The starting design is a 72-residue helical minibinder, set against a cupredoxin domain-containing protein from Pontibacter.

Target: MKNTLLLLCCLTLLNGLLPSFGSSSLGSHRVEIVQMRFQPAELSVKKGDTVVFVNKDVVTHNVTEESGKSWKSPALASGESWIVVVSRTSDYYCSFHPMMKGKILIE

Starting design: DDEEVEALRRRVERLLRRAFRAAERNKDPRIRANYRRDLRRIRRLVRRKRLRPYEYRDLIRYLPIMRRNIVQ

All structures here are models, and every effect on binding is an estimate that no experiment has tested.

Binder helices 2 and 3 lie across a patch of target loops. From helix 2, I31 meets target P98, N34 meets F96, Y35 meets M36 and H97, D38 meets V59 and H97, and I42 covers V58 and V59. From helix 3, Y62 spans target Q35, M36, D57 and V58, with I65 and M66 alongside. The template, meaning the best design so far, is initially this one.

## Trial 1: I31F/R41K/I65M

Binder I31 rests on target P98, R41 grazes V58, and I65 lies against Q35 and M36. This variant is predicted to be a weaker binder than the template, which stays.

F31 still meets P98, and K41 hydrogen-bonds to the V58 backbone, but M65 only brushes Q35. Target M36 gains binder N69 while losing Y35 and residue 65. Poorer coverage of this methionine may outweigh the new bond.

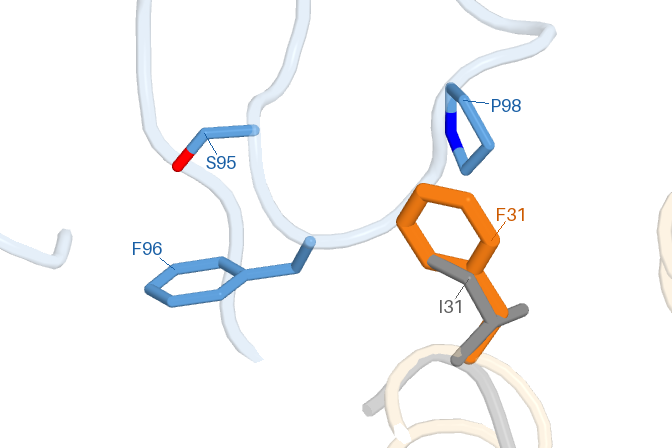
I31F near target S95, F96 and P98, with the old side chain gray, the new one orange and target residues blue. Dashes in these pictures mark polar contacts in a single prediction; the text goes by what most predictions agree on, which may be fewer bonds.

## Trial 2: I42Y/I65R

Binder I42 covers target V58 and V59, and I65 covers Q35 and M36. Against the template, the pair likely loses on binding by a wide margin, and is dropped.

The variant cannot be placed reliably. A bulky tyrosine may crowd the valines, or a charged arginine may suit M36 poorly.

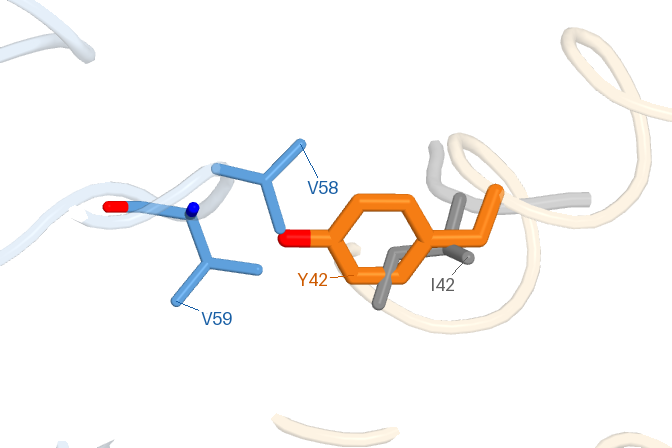
I42Y by target V58 and V59, with the variant laid onto the earlier pose.

## Trial 3: R41I/Y62F/M66L

Binder R41 skims target V58, and M66 touches V59. Y62 contacts Q35, M36, D57 and V58, hydrogen-bonding to D57. The predicted effect on binding is favorable, and this variant becomes the template.

F62 gives up the hydrogen bond but extends its contacts to V59. L66 meets M36, while I41 lightly touches V58 and T60. A better nonpolar fit around the methionine and valines is plausible, though no single change can take the credit.

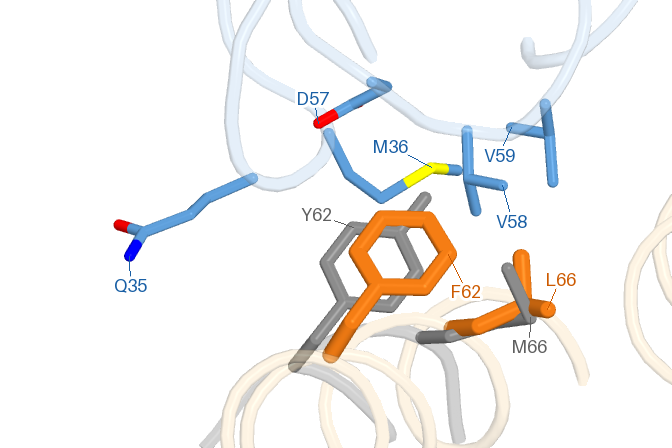
Y62F and M66L with target Q35, M36, D57, V58 and V59.

## Trial 4: D38N/I42L/Q72E

Binder D38 lies against target V59 and hydrogen-bonds to H97, I42 covers V58 and V59, and Q72 grazes M99. For this variant, binding probably deteriorates sharply, so the template stands.

No dependable pose emerges. The changes look conservative, but asparagine removes the charge beside H97, and leucine moves the branch point of the side chain over the valines. Either could matter.

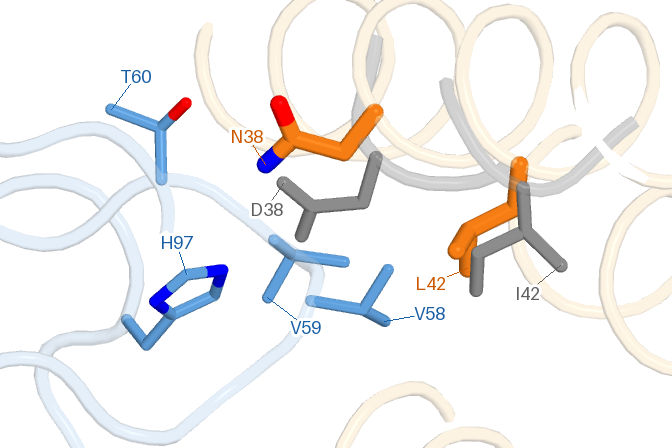
D38N and I42L near target V58, V59, T60 and H97, with the variant overlaid on the earlier pose.

## Trial 5: F62L/L66I

Binder F62 spans target Q35, M36 and D57 through V59, and L66 rests on M36. With these changes, modeled binding appears essentially unaffected, and the template is kept.

L62 reaches only Q35 and M36, making a backbone hydrogen bond with Q35, and I66 just brushes M36. Meanwhile, binder L45 settles against V58 and binder D58 forms a backbone hydrogen bond with Q35. These gains may compensate for the missing ring.

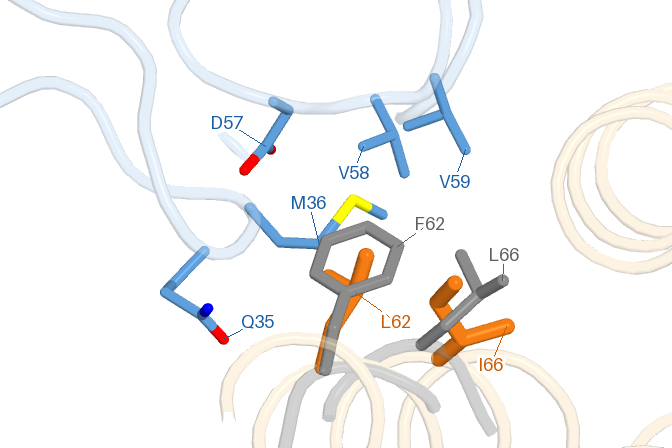
F62L and L66I with target Q35, M36, D57, V58 and V59.

## Trial 6: F62Y/I65M

Binder F62 stretches from target Q35 and M36 to the V58 loop, while I65 meets Q35 and M36. The variant is predicted to bind about as well as the template, which remains.

Y62 recovers the hydrogen bond to D57 but contacts only D57 and V58, apparently trading nonpolar coverage for a polar bond. M65 holds both Q35 and M36 this time, so methionine alone need not explain the loss in trial 1.

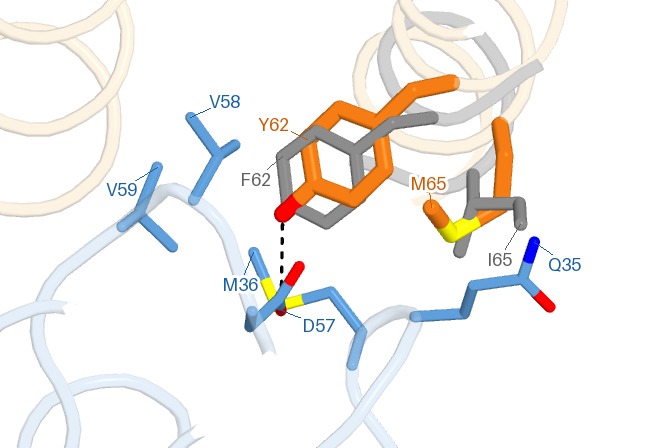
F62Y and I65M beside target Q35, M36, D57, V58 and V59.

## Trial 7: N34I/I65L

Binder N34 lies against target F96 and hydrogen-bonds to its backbone, and I65 touches Q35 and M36. Against the template, the pair likely loses heavily on binding and is discarded.

I34 still touches F96, but its hydrocarbon side chain cannot hydrogen-bond. L65 keeps Q35 and lets go of M36. The cost may come from an unpartnered backbone group, a less covered methionine, or both.

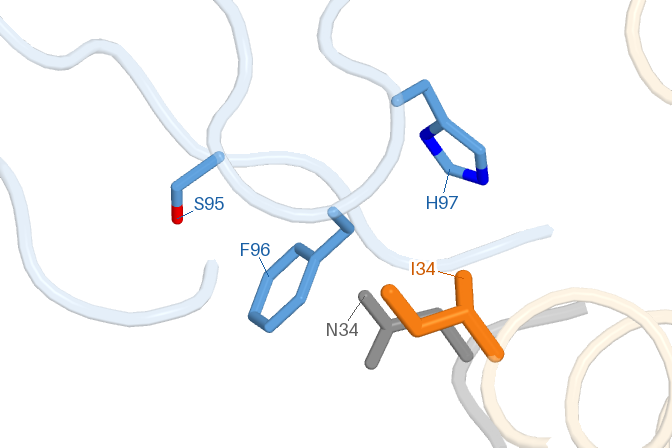
N34I near target S95, F96 and H97.

## Trial 8: D38S/I41H/I65N

Binder D38 engages target V59 and H97, I41 skims V58 and T60, and I65 meets Q35 and M36. The computed verdict on binding is strongly unfavorable, leaving the template in place.

The binder adopts a different pose. S38, H41 and N65 hydrogen-bond to the backbones of target I83, S81 and K69, respectively. These new bonds probably reflect a lost hold on the original site, and do not make up for it.

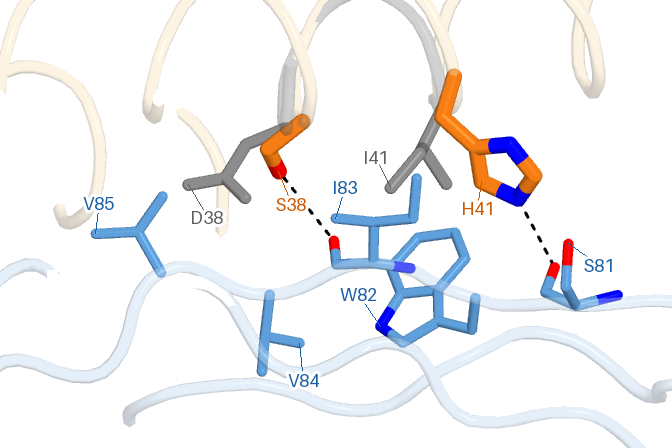
D38S and I41H by target S81 through V85, with the old binder laid onto the new pose.

## Trial 9: D38L/L45F/F62Y

Binder D38 touches target V59 and bonds to H97, L45 grazes V58, and F62 spans Q35, M36 and D57 through V59. Binding probably deteriorates severely, and the template is unchanged.

The model offers no trustworthy placement. Since F62Y was tolerated in trial 6, suspicion falls on L38, which cannot hydrogen-bond to H97, or on the bulk of F45.

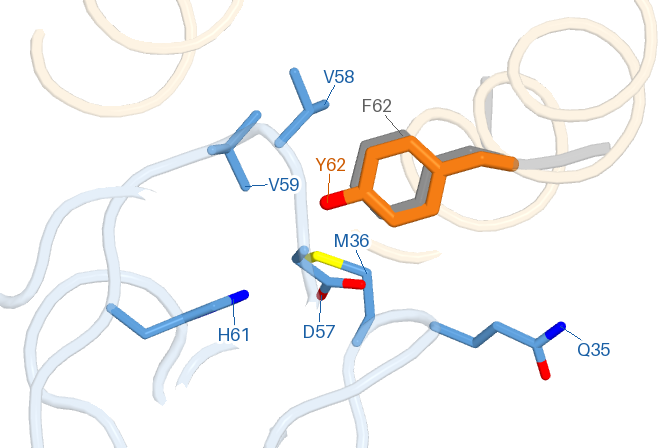
F62Y near target Q35, M36, D57 through V59 and H61, with the variant set on the earlier pose.

## Trial 10: I31D/L45K

Binder I31 rests on target P98, and L45 makes only glancing contact with V58. With this pair, predicted binding appears enhanced, and the variant becomes the template.

D31 largely withdraws from P98, whereas K45 lies against V58. Binder L59 also meets V58, and N69 meets M36. Lysine can plausibly lay its carbon chain on the valine while keeping its charge in water. Neither change is isolated, but close contact with P98 seems dispensable.

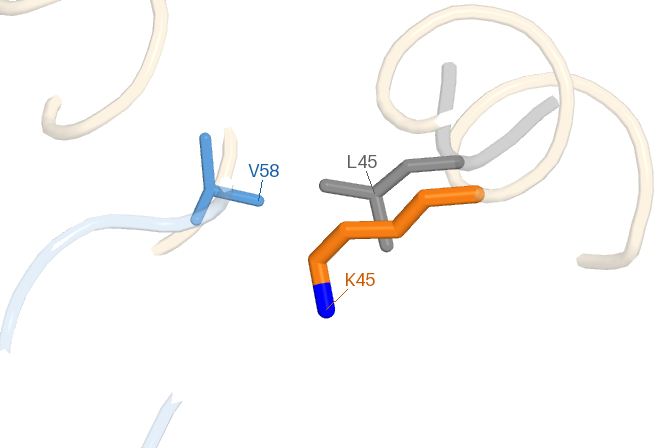
L45K beside target V58.

## Trial 11: R37W/F62K/Q72L

Binder R37 lies on target F96, F62 spans Q35, M36 and D57 through V59, and Q72 brushes M99. This variant is predicted to be a far weaker binder, so the template holds.

Its position on the target is uncertain. Phenylalanine, tyrosine and leucine are all tolerated at 62, so a charge in this largely nonpolar spot is a reasonable suspect, though the large W37 could also interfere.

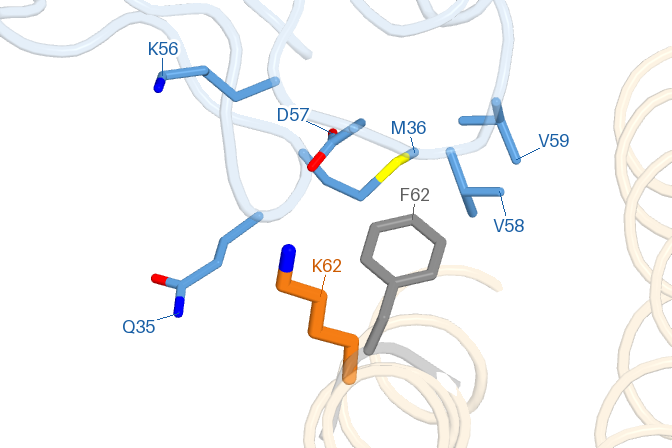
F62K near target Q35, M36 and K56 through V59, with the variant superposed on the earlier pose.

## Trial 12: P53A/N69Y

Binder P53 has no lasting contact with the target, and N69 touches M36. Against the template, the pair likely ties on binding and is not adopted.

A53 stays clear of the target. Y69 hydrogen-bonds to the M36 backbone and contacts M36 and M99. The richer contacts bring no evident gain, perhaps because burying the larger polar side chain has its own cost.

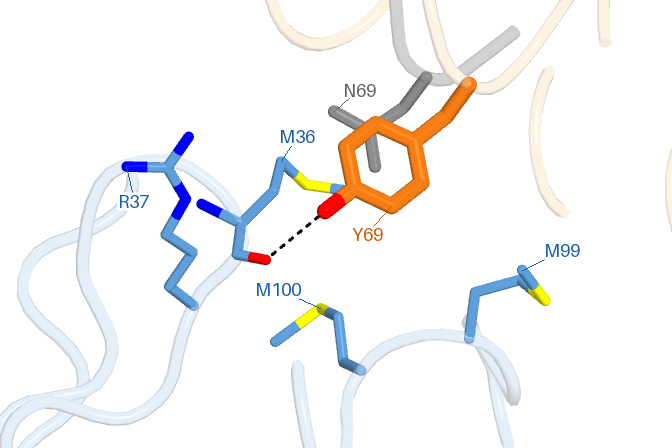
N69Y with target M36, R37, M99 and M100.

## Trial 13: D2E/R67Y

Neither binder D2, in helix 1, nor R67, in helix 3, steadily touches the target. The predicted effect on binding is neutral, and the template carries on.

E2 and Y67 also remain out of contact, which probably explains the tolerance.

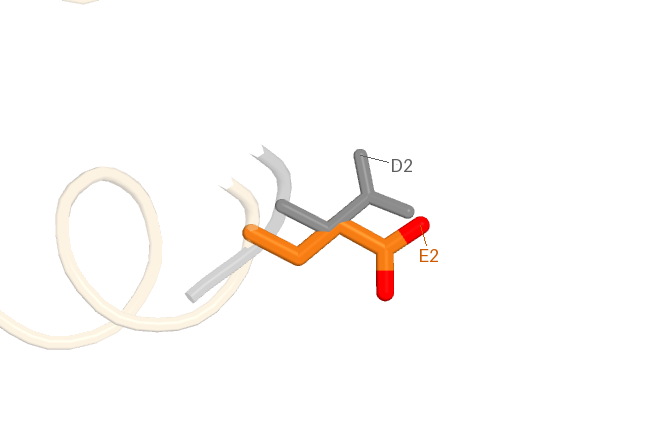
D2E, with no target residue close enough to be drawn.

## Trial 14: E4A/P29G

Binder E4, in helix 1, and P29, in helix 2, both lack steady target contacts. For this variant, binding probably deteriorates, and the template is retained.

Neither new residue engages the target, so contacts do not explain the result. Flexible glycine might loosen the start of helix 2, but that is conjecture.

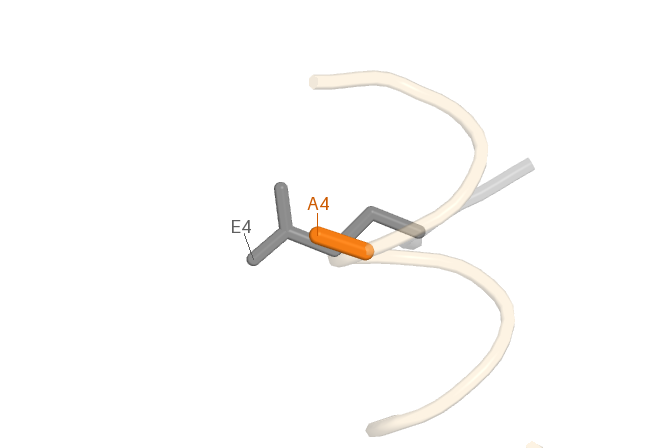
E4A, with no target residue near enough to show.

## Trial 15: N26V/R37A

Binder N26 sits in a loop without steady target contact, while R37 lies against target F96. With both changes, modeled binding appears about the same, and the template stays.

V26 remains out of contact, and the short A37 no longer reaches F96. The arginine's contact therefore seems to contribute little.

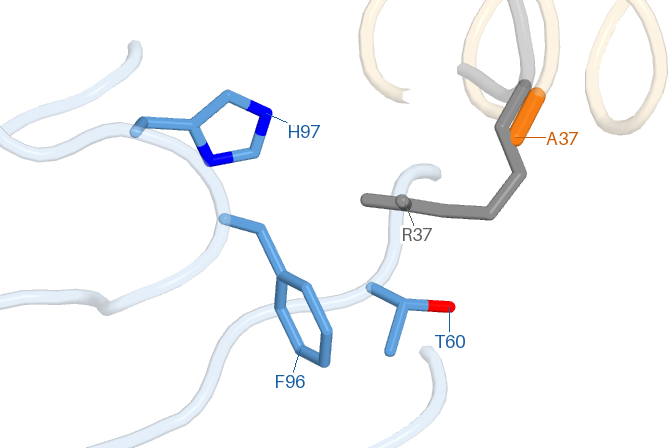
R37A near target T60, F96 and H97.

## Trial 16: I42M/K45R

Binder I42 covers target V58 and V59, and K45 leans on V58. The variant is predicted to bind much more weakly than the template and is set aside.

M42 still meets both valines, while R45 only skims V58. That modest shift hardly explains so large a drop. Flexible methionine may fit less snugly than isoleucine, consistent with the other variants at 42, but arginine could share the blame.

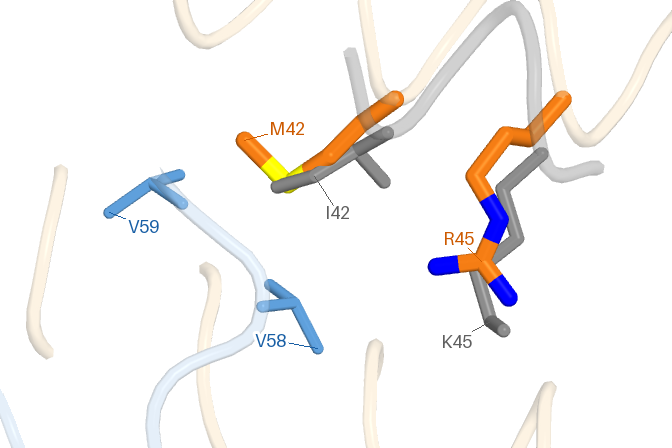
I42M and K45R with target V58 and V59.

## Trial 17: N34D/D38S/F62Y

Binder N34 hydrogen-bonds to the target F96 backbone, D38 bonds to H97, and F62 spans Q35, M36 and D57 through V59. Against the template, this variant likely loses badly on binding and is not kept.

No reliable pose is found. Aspartate lacks asparagine's hydrogen-bond donor, and serine may be too short to reach H97, so both polar anchors could be gone.

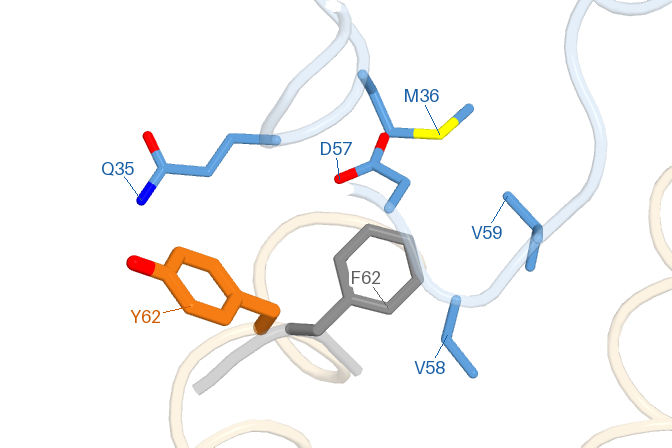
F62Y by target Q35, M36 and D57 through V59, with the variant placed on the earlier pose.

## What the target wants

The best design is the template from trial 10, carrying I31D/R41I/L45K/Y62F/M66L. It is predicted to bind far better than the start, with a confidently modeled interface.

Final design: DDEEVEALRRRVERLLRRAFRAAERNKDPRDRANYRRDLRIIRRKVRRKRLRPYEYRDLIRFLPILRRNIVQ

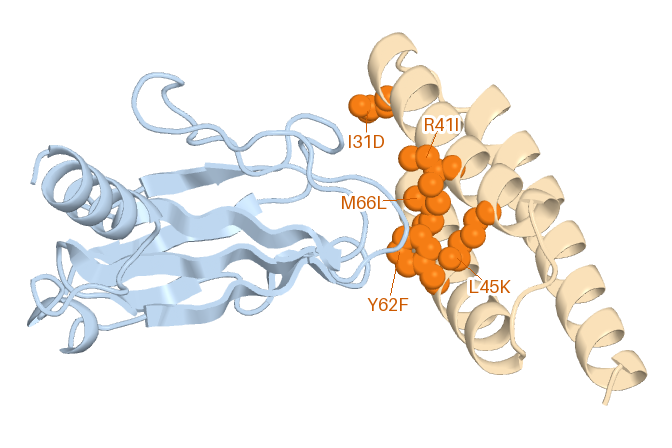
The final complex, with the target pale blue, the binder pale orange and side chains that differ from the start as orange spheres.

The predictions favor two polar anchors on binder helix 2: asparagine at 34 for the target F96 backbone, and aspartate at 38 for H97, which binder Y35 also contacts. They likewise favor isoleucine at 42, over target V58 and V59, with binder K45 and L59 flanking V58. Every variant altering 34, 38 or 42 fares much worse, although each carries other changes too.

On helix 3, they favor uncharged, largely nonpolar cover for target Q35 and M36. Binder 62 takes phenylalanine, with tyrosine or leucine tolerated. Isoleucine suits 65, where methionine can also serve, and L66 and N69 add contact with M36. Close contacts from binder 31 and 37 appear optional.

The predictions argue against disturbing the anchors, even conservatively, reshaping residue 42, or putting a charge at 62 or 65. They give little reason to chase extra hydrogen bonds, especially at the expense of close nonpolar contact with target M36, V58 and V59.